# Tuning an antibody against a four-helix bundle

The target is a four-helix bundle protein from a Gemmatimonadaceae bacterium. The binding site lies almost entirely on helices, where a patch of small and hydrophobic side chains is bordered by charged ones.

Target sequence: MQDHTKLLVWRKARALTVSVKEIARTFPPTLAPGLRAQLMRSTMSISATIAEGAGRATRVDFARFVTMAASSATETEHHLTVAGDLGLVEIGIVSRLVDRVVEVRRMLYGLHRALIAADEEEPREPTKSKPPNPAEPERRSDAL

Starting antibody Fv: VH: EVQLQQSGPELVKPGASVKISCKASGYTFTLLGMNWMKQSPEKSLEWIGEIDPLTGETTDNQKFKAKATLTVDKSSSTAYMQLKSLTSEDSAVYYCARGLMDYWGQGTSVTVSS VL: DIVLTQSPASLAVSLGQRATISCRASESVKGRVLEQVQWYQQKPGQPPKVLIYAATRLASGVPARFSGSGSGTDFSLNIHPVEEDDIAMYFCQQNHNGRGTFGGGTKLEIK

Predicted structure:
């Protein structure tokens, strides 16, 4: 397990959430109510999913959460683009925020590669688990 | 409505330091970086660097890395640039501009003379 | 860093005619959302005033006789018709990847 508060990508994702909140609260309530909620949800999910993944027991599990966080970053980029297309956010501000989302997504791809490479370099030991029955077959080895 | 108000002119001696302020209003200060530029009397504009007001992180032009230090005060929506070890080559007008480069401060004249 | 080569350095144009200023980048400045290329007008003793942002977008309050064109590495500012108030220095600027650079400037004069 890792302390997510020491991950630069988590800190950047957290900062991004603050910035997106500042623009989302300016959306007219009746013009794009679903977009505001979807944008906030996807943005908050980036940092939350990183934090959840960092708490997982294995690098492979963490890497899966990192992939999900990257997907949330892609969704956030889309919602920011739509907000700009609809005139809800000044296009220059959209461009700045999209650059920050893309940076976070690139960092997540780098983290994913690092986690997978580290897992492939270490000898894979069978994960000790409680078999439901002493006769249960040996745990399947995951080769990554 | 976006305004960037810079501090007044500085007349200083060689070797001294100055700190130029840039107070932002009319937009959310933490959404856009703050850029700093130098314009000497006979030359084009030079980019010094940009500071992210939310995180305090900077991106610096290598030429100015030892000369200029960028900081922010989020509570007052103010960016600062400190120029140190001043020489006559630092005499210029210095501008701040928000990260879209669409609004600029009025400029701060720095004159270094003995 | 991306070098912007602006030409000409000086331009004299008759009132009512067209002025064209060129800006060439040493590498592509195409962005994910915008091409971050600006055009500025600067008069003595004043800060730069944005005319065009994102290569082609007219800034608020700027007359439609100013226009920007181009993509990738080649950009132009057009002024048509040229008026007396247009006597100034003009700069292109890019901040692709967040590291801004400026063109050398073009002085516009009326013949």
């Amino acid at each position: 397990m890792q302390d997510h508060t020491k991950l630069l990508v988590w800190r950047k994702a957290r900062a991004l959430t603050v910035s997106v909140k500042e623009i989302a609260r300016t959306f007219p309530p009746t013009l794009a109510p679903g977009l505001r909620a979807q944008l906030m949800r996807s943005t908050m999910s980036i940092s939350a999913t990183i934090a959840e993944g960092a708490g997982r027991a294995t690098r492979v599990d963490f890497a899966r959460f990192v992939t999900m966080a990257a997907s949330s970053a892609t969704e956030t980029e889309h919602h920011l683009t739509v907000a700009g297309d609809l005139g809800l956010v000044e296009i220059g501000i959209v461009s700045r925020l999209v650059d920050r989302v893309v940076e976070v997504r690139r960092m997540l791809y780098g983290l994913h590669r690092a986690l997978i490479a580290a897992d492939e370099e270490e000898p894979r030991e069978p994960t000790k688990s409680k078999p439901p029955n002493p006769a249960e077959p040996e745990r399947r080895s995951d080769a990554l | 409505e976006v305004q960037l108000q810079q501090s007044g002119p500085e007349l200083v001696k060689p070797g001294a330091s100055v700190k130029i302020s840039c107070k932002a209003s009319g937009y959310t200060f933490t959404l856009l970086g703050m850029n700093w530029m130098k314009q000497s009397p006979e030359k084009s504009l030079e980019w010094i660097g940009e500071i992210d007001p939310l995180t305090g992180e900077t991106t610096d032009n290598q030429k100015f890395k030892a000369k200029a230090t960028l900081t922010v005060d989020k509570s007052s929506s103010t960016a600062y640039m400190q120029l140190k070890s001043l020489t006559s080559e630092d005499s210029a007008v210095y501008y701040c501009a928000r990260g879209l480069m669409d609004y600029w401060g009025q400029g701060t004249s720095v004159t270094v003379s003995s | 860093d991306i070098v912007l080569t602006q030409s000409p350095a000086s331009l004299a144009v008759s009132l009512g005619q067209r002025a064209t200023i060129s800006c060439r980048a040493s590498e592509s400045v195409k962005g994910r959302v915008l091409e971050q290329v600006q055009w500025y007008q600067q008069k003595p003793g004043q800060p730069p005033k944005v005319l065009i942002y994102a290569a082609t977008r007219l800034a608020s309050g700027v007359p439609a006789r100013f226009s920007g064109s181009g993509s990738g590495t080649d950009f132009s500012l057009n002024i048509h018709p040229v008026e007396e108030d247009d006597i100034a220095m003009y700069f292109c600027q890019q901040n692709h990847n967040g590291r801004g650079t400026f063109g050398g400037g073009t002085k516009l004069e009326i013949k």

All structures and binding outcomes described here are computed, and none is measured. The prefixes H: and L: mark the antibody's heavy and light chains, and residues without a prefix belong to the target. Numbering runs sequentially along each chain.

At the start, the heavy chain meets the target around Ala15 to Ile23 and Glu90 to Arg96, while the light chain's CDR-L1 loop lies along Ile91, Ser95, Val98 and Val102. Each trial is built on and compared with the reference, meaning the best design so far.

## 1. What do H:L31T and L:V33Y do together?

They are predicted to weaken binding greatly. In the reference, H:Leu31 in CDR-H1 rests against target Ser19, Glu22 and Ile23, and L:Val33 in CDR-L1 sits among Ile91, Ser95 and Val98. Threonine may cover too little surface, or tyrosine may crowd its neighbours, but the variant has no reliable pose to check. Neither change is kept.

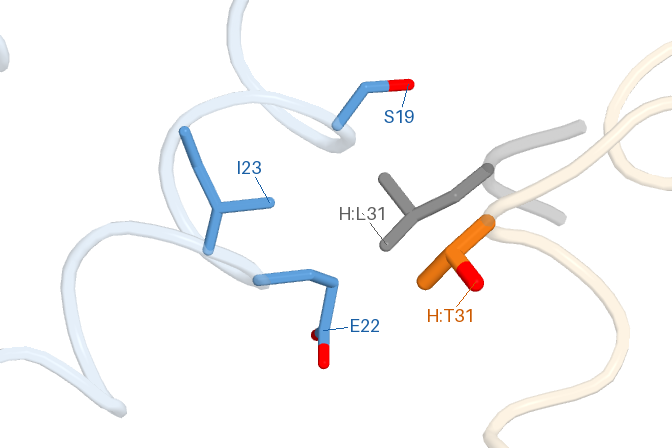
H:L31T is overlaid on the reference pose near target Ser19, Glu22 and Ile23, with the old side chain gray, the new one orange and target residues blue. Dashes in these pictures mark polar contacts in a single prediction; the discussion ignores those that don't recur across predictions.

## 2. How does the design fare with H:L32Y and H:G33N?

It is predicted to bind far worse, so the reference stays. H:Leu32 lies against target Ile93 and Arg96, and H:Gly33 grazes Arg96. The variant cannot be placed with confidence. Both changes add bulk and polarity to CDR-H1, perhaps where there is little room.

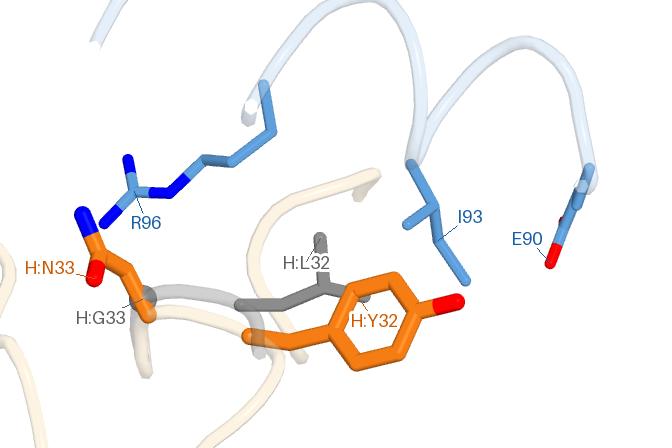
H:L32Y and H:G33N are overlaid on the reference pose near target Glu90, Ile93 and Arg96.

## 3. What follows from H:L31Y with H:G33E?

The pair is predicted to diminish binding sharply and is dropped. Glutamate near target Arg96 looks complementary, but replacing glycine takes space and restricts the backbone. Tyrosine may also fit poorly where leucine meets Ser19, Glu22 and Ile23. No dependable pose emerges, and either change could be responsible.

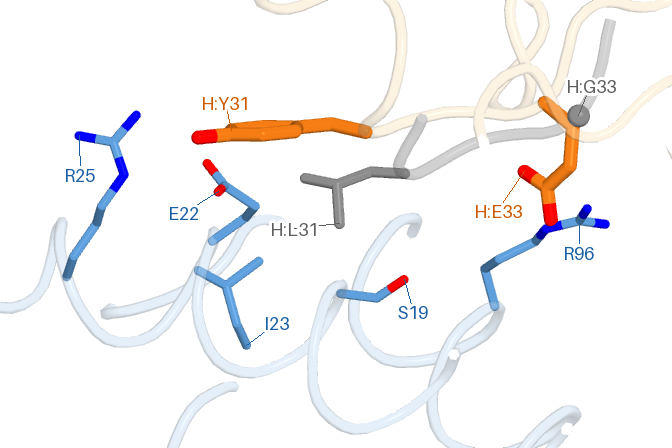
H:L31Y and H:G33E are overlaid on the reference pose with target Ser19, Glu22, Ile23, Arg25 and Arg96.

## 4. What happens when CDR-L1 takes L:R32L and L:L34N?

Predicted binding becomes much weaker, and the reference stands. L:Arg32 forms a salt bridge with target Glu77 and lies along Val98 and Val102, while L:Leu34 covers Ile91 and Ser95. Removing the arginine should ease repulsion from nearby Arg105, but it sacrifices the salt bridge, and asparagine is a poor partner for isoleucine. These remain inferences, since the new pose is uncertain.

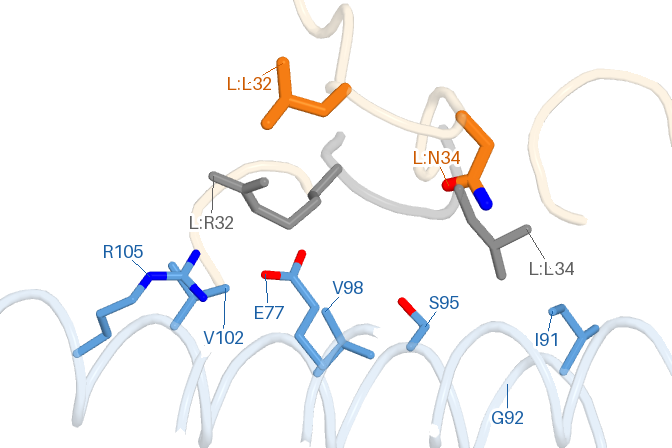
L:R32L and L:L34N are overlaid on the reference pose among target Glu77, Ile91, Ser95, Val98, Val102 and Arg105.

## 5. How do H:T28N and H:D52E affect binding?

They are predicted to weaken it and are not kept. H:Thr28 rests against target Glu22, which asparagine only brushes. In CDR-H2, H:Asp52 has no steady contact, whereas the longer glutamate forms a salt bridge with Arg100. The L:Leu34 backbone also gains a hydrogen bond to Ser95.

However, H:Leu31 loses its contact with Ser19, H:Leu32 with Arg96, and H:Leu54 with Ala15. The lost packing may outweigh the polar gains.

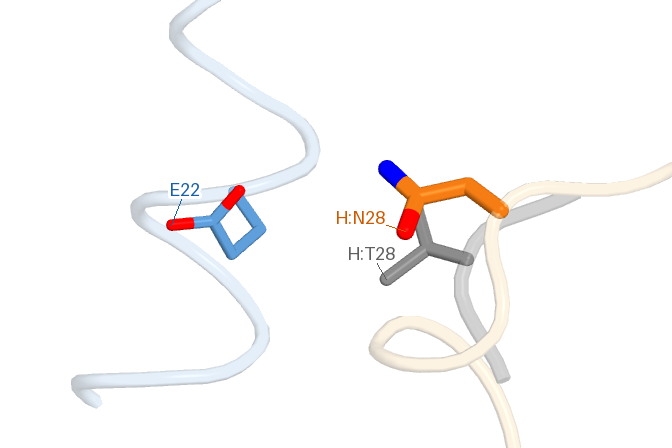
H:T28N is shown beside target Glu22.

## 6. What does H:L32D do alone?

This variant is predicted to bind far worse and is discarded. Aspartate could in principle pair with target Arg96, yet no trustworthy pose results. Because the change stands alone, it suggests that leucine's nonpolar contact with Ile93 and Arg96 matters more here than an opposite charge.

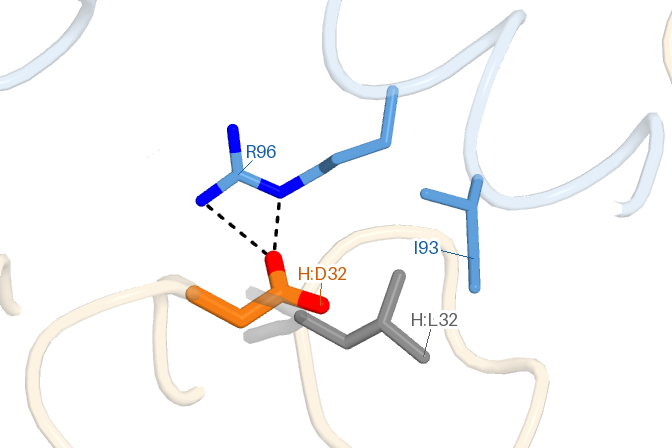
H:L32D is shown with target Ile93 and Arg96.

## 7. What comes of combining H:L32T and L:R32Q?

The combination is predicted to diminish binding severely, leaving the reference in place. Threonine offers target Ile93 less nonpolar surface than leucine does. Glutamine keeps some of arginine's length but cannot form a salt bridge with Glu77. The variant's placement is unresolved, and either loss could account for the result.

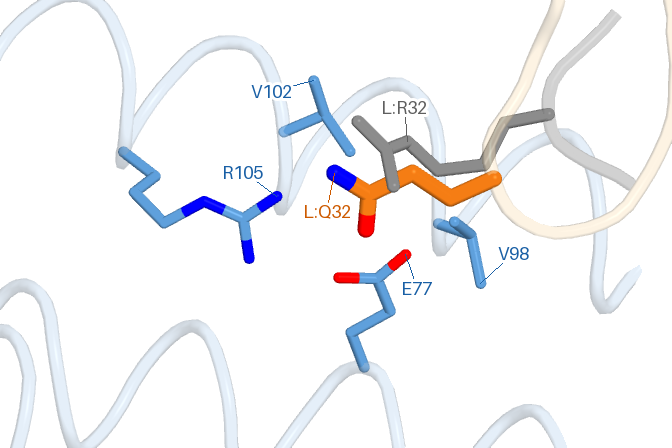
L:R32Q is shown with target Glu77, Val98, Val102 and Arg105.

## 8. What is the effect of H:T55D and H:E57A?

Binding is predicted to stay about the same, so the reference is retained. In CDR-H2, H:Thr55 skims target Ala15, and H:Glu57 skims Leu8 and Lys12. Neither replacement makes steady contact. Elsewhere, H:Asp52 gains a salt bridge with Arg100, while L:Arg32 loses packing against Glu77. The light contacts at this edge seem to contribute little in this design.

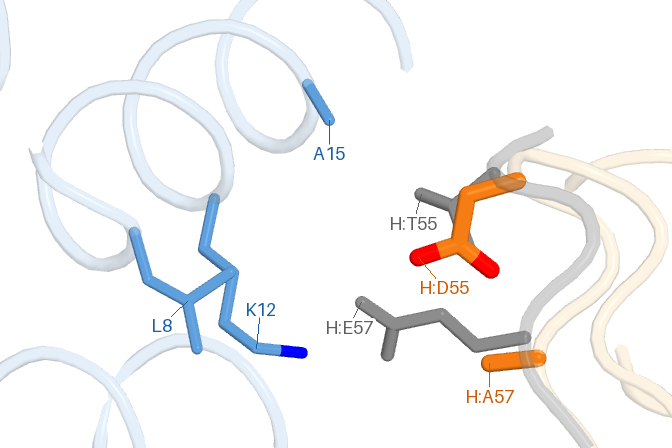
H:T55D and H:E57A are shown near target Leu8, Lys12 and Ala15.

## 9. How does the design respond to L:R57T?

It is predicted to bind much worse, and the change is dropped. L:Arg57 in CDR-L2 only just reaches target Ile91, yet with threonine the antibody has no reliable pose. So faint a contact does not explain the loss, although arginine's length or charge may play a part.

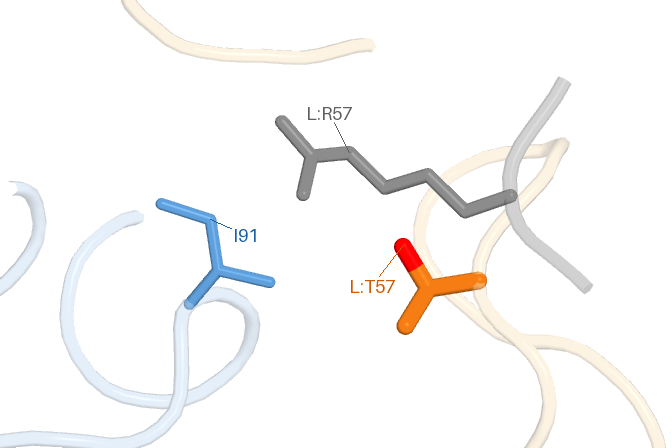
L:R57T is shown beside target Ile91.

## 10. What do H:T28I and L:Q36E do together?

They are predicted to strengthen binding, and both enter the reference. Isoleucine keeps threonine's contact with target Glu22. In CDR-L1, L:Gln36 hydrogen-bonds to Ser95, whereas glutamate lies against Arg96 and forms a salt bridge with it, despite the like charge of nearby Asp99. The H:Gly99 backbone also gains a hydrogen bond to Arg96. Better engagement of that arginine is a plausible cause, though neither change is tested alone.

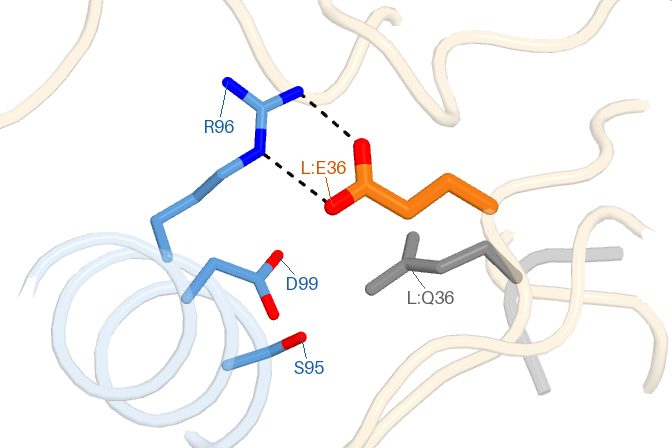
L:Q36E is shown with target Ser95, Arg96 and Asp99.

## 11. Where do H:R98D and L:R32T lead?

The pair is predicted to weaken binding greatly and is set aside. H:Arg98 in CDR-H3 forms a salt bridge with target Glu90, as L:Arg32 does with Glu77. Neither replacement can do so, and aspartate would add negative charge where H:Asp102 already sits near Glu90. Poor charge matching is a likely reason, though the new contacts cannot be established.

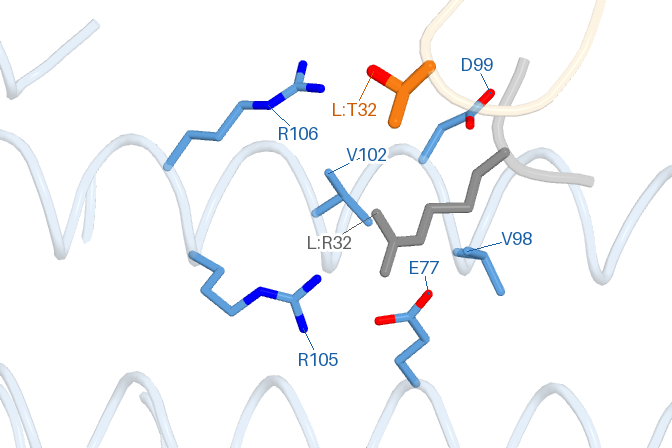
L:R32T is overlaid on the reference pose near target Glu77, Val98, Val102 and Arg105.

## 12. What does L:G98R do alone?

It is predicted to boost binding and is carried forward. L:Gly98 in CDR-L3 has no steady target contact, and arginine reaches Arg96 and Glu103 only lightly. Salt bridges appear elsewhere, from H:Asp52 to Arg100 and from H:Glu57 to Lys12. The benefit may therefore be indirect, arising from a shift in how the antibody sits.

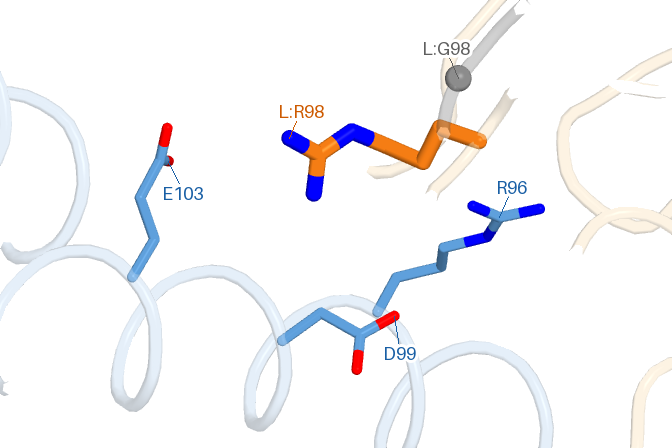
L:G98R is shown with target Arg96, Asp99 and Glu103.

## 13. How do H:T55D and L:L34M affect binding?

They are predicted to leave it essentially unchanged, so neither is adopted. Aspartate trades threonine's faint contact with target Ala15 for a salt bridge with Lys12. Methionine covers Ile91 and Ser95, as leucine does.

Elsewhere, the H:Thr30 backbone gains a hydrogen bond to Arg100, L:Val33 meets Val94, and L:Tyr53 meets Ile91. In exchange, H:Leu54 leaves Val18, H:Gly99 loses its bond to Arg96, and L:Arg32 loses packing against Glu77. Gains and losses appear to cancel.

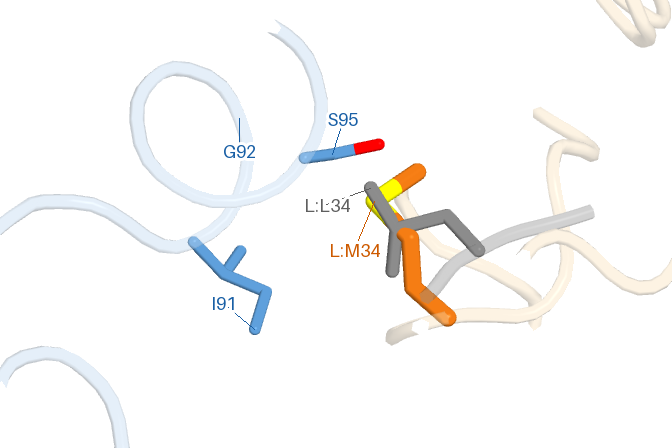
L:L34M is shown with target Ile91, Gly92 and Ser95.

## 14. What follows from H:L54F with L:R32P?

The variant is predicted to bind far worse, and the reference holds. H:Leu54 in CDR-H2 fits against target Ala15 and Val18, where phenylalanine may be too bulky. Proline removes the charge that pairs with Glu77 and could distort CDR-L1. No convincing pose is found, and the two effects cannot be separated.

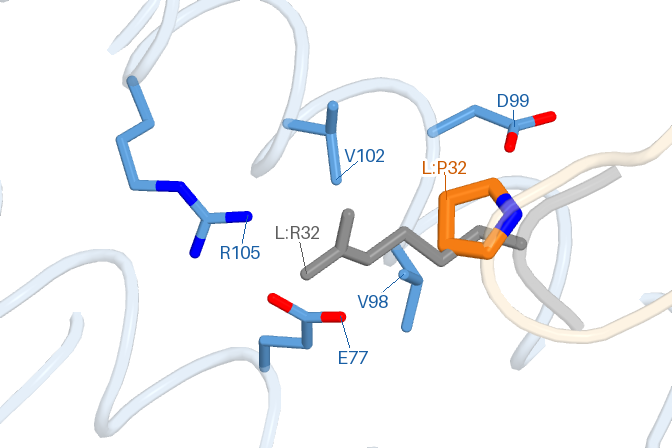
L:R32P is shown with target Glu77, Val98, Asp99, Val102 and Arg105.

## 15. What is the effect of L:R57K?

Predicted binding hardly moves, and arginine stays. In the current reference, L:Arg57 rests against target Ile91, and lysine does likewise. Set beside the threonine result in trial 9, this suggests that a long, positively charged side chain suits the position.

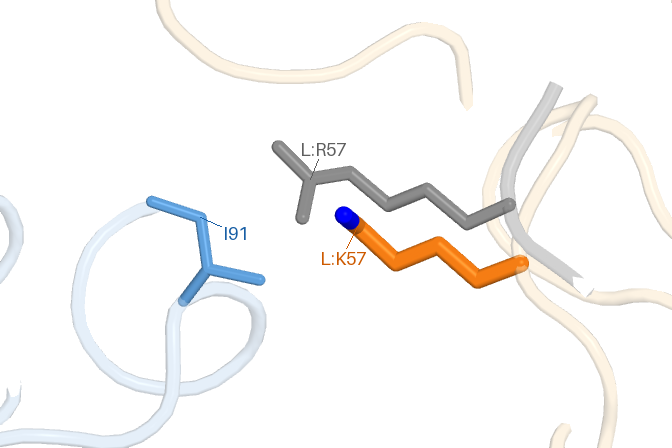
L:R57K is shown beside target Ile91.

## 16. What comes of combining H:L100N and L:R57M?

Together they are predicted to diminish binding steeply, and both are dropped. H:Leu100 in CDR-H3 lies over target Gly92, whose lack of a side chain exposes the helix surface. Polar asparagine may cover that spot poorly. Methionine keeps much of L:Arg57's reach toward Ile91 but removes its charge. The pose is uncertain, and neither change can be singled out.

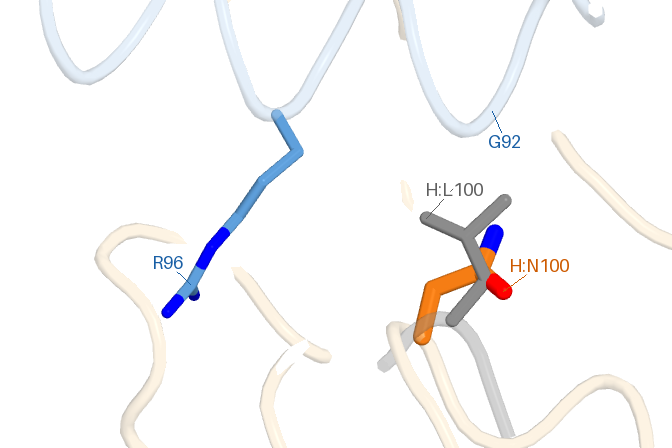
H:L100N is shown with target Gly92 and Arg96.

## 17. How does the design fare with H:M101A and L:L34M?

It is predicted to bind better and becomes the reference. Neither H:Met101 nor its replacement in CDR-H3 touches the target steadily, and L:Met34 preserves leucine's contacts with Ile91 and Ser95. H:Asp52 gains a salt bridge with Arg96, and framework residue L:Tyr53 meets Ile91. Meanwhile, H:Leu31 loses Ile23 and Ile93, and H:Gly99 loses its hydrogen bond to Arg96.

L:L34M also appears in the neutral trial 13, hinting that the smaller alanine helps the loops settle. Neither change is isolated, however, and the contacts give no clear explanation.

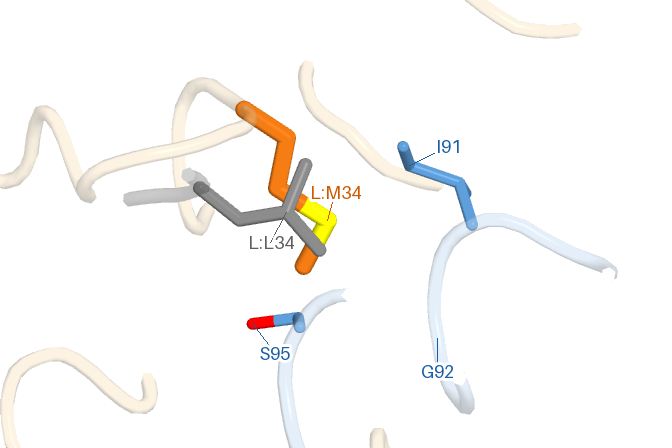
L:L34M is shown beside target Ile91, Gly92 and Ser95.

## The resulting design

The best design overall comes from trial 17 and carries H:T28I, H:M101A, L:L34M, L:Q36E and L:G98R. It is predicted to bind far better than the start, and its interface is modelled with confidence.

Final sequence: VH: EVQLQQSGPELVKPGASVKISCKASGYIFTLLGMNWMKQSPEKSLEWIGEIDPLTGETTDNQKFKAKATLTVDKSSSTAYMQLKSLTSEDSAVYYCARGLADYWGQGTSVTVSS VL: DIVLTQSPASLAVSLGQRATISCRASESVKGRVMEEVQWYQQKPGQPPKVLIYAATRLASGVPARFSGSGSGTDFSLNIHPVEEDDIAMYFCQQNHNRRGTFGGGTKLEIK

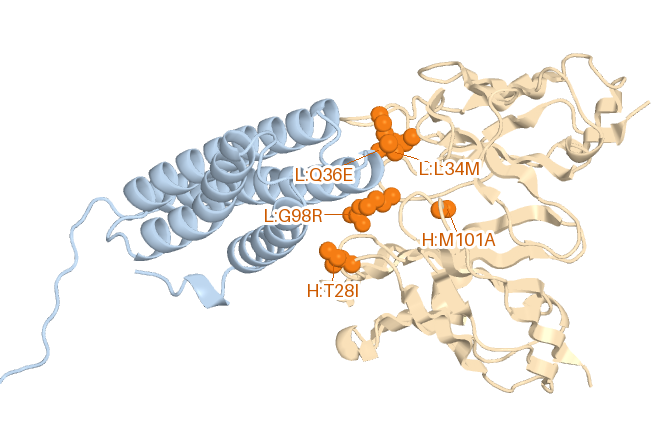
The final complex is shown with the target pale blue, the antibody pale orange and side chains that differ from the start as orange spheres.

## What this target wants from a binder

The predictions favor nonpolar cover over the middle of the site. H:Leu32 meets target Ile93 and Arg96, H:Leu100 covers Gly92, and L:Val33, L:Met34 and L:Tyr53 gather around Ile91. H:Ile28, H:Leu31 and H:Leu54 extend the cover to Glu22, Ser19 and Ala15. Single changes support leucine at H:32 and a long, positive side chain at L:57, beside Ile91. The evidence for the rest comes from paired changes or modelled contacts.

Around this patch, the predictions favor complementary charges: L:Arg32 for Glu77, H:Arg98 for Glu90, and H:Asp52 for Arg96 and Arg100. H:Glu57 pairs with Lys12, though it appears dispensable earlier. Arginine is favored at L:98 despite its closeness to Arg96. L:Glu36 and H:Ala101 each arrive in a favorable pair, with the glutamate ending up hydrogen-bonded to Ser95 rather than paired with Arg96.

The predictions disfavor designs that put polar or bulky aromatic residues in place of the contacting leucines and valine, enlarge H:Gly33, or remove the positive charge at L:32, L:57 or H:98. A new salt bridge does not by itself ensure stronger predicted binding, so weigh it against any packing lost across the interface.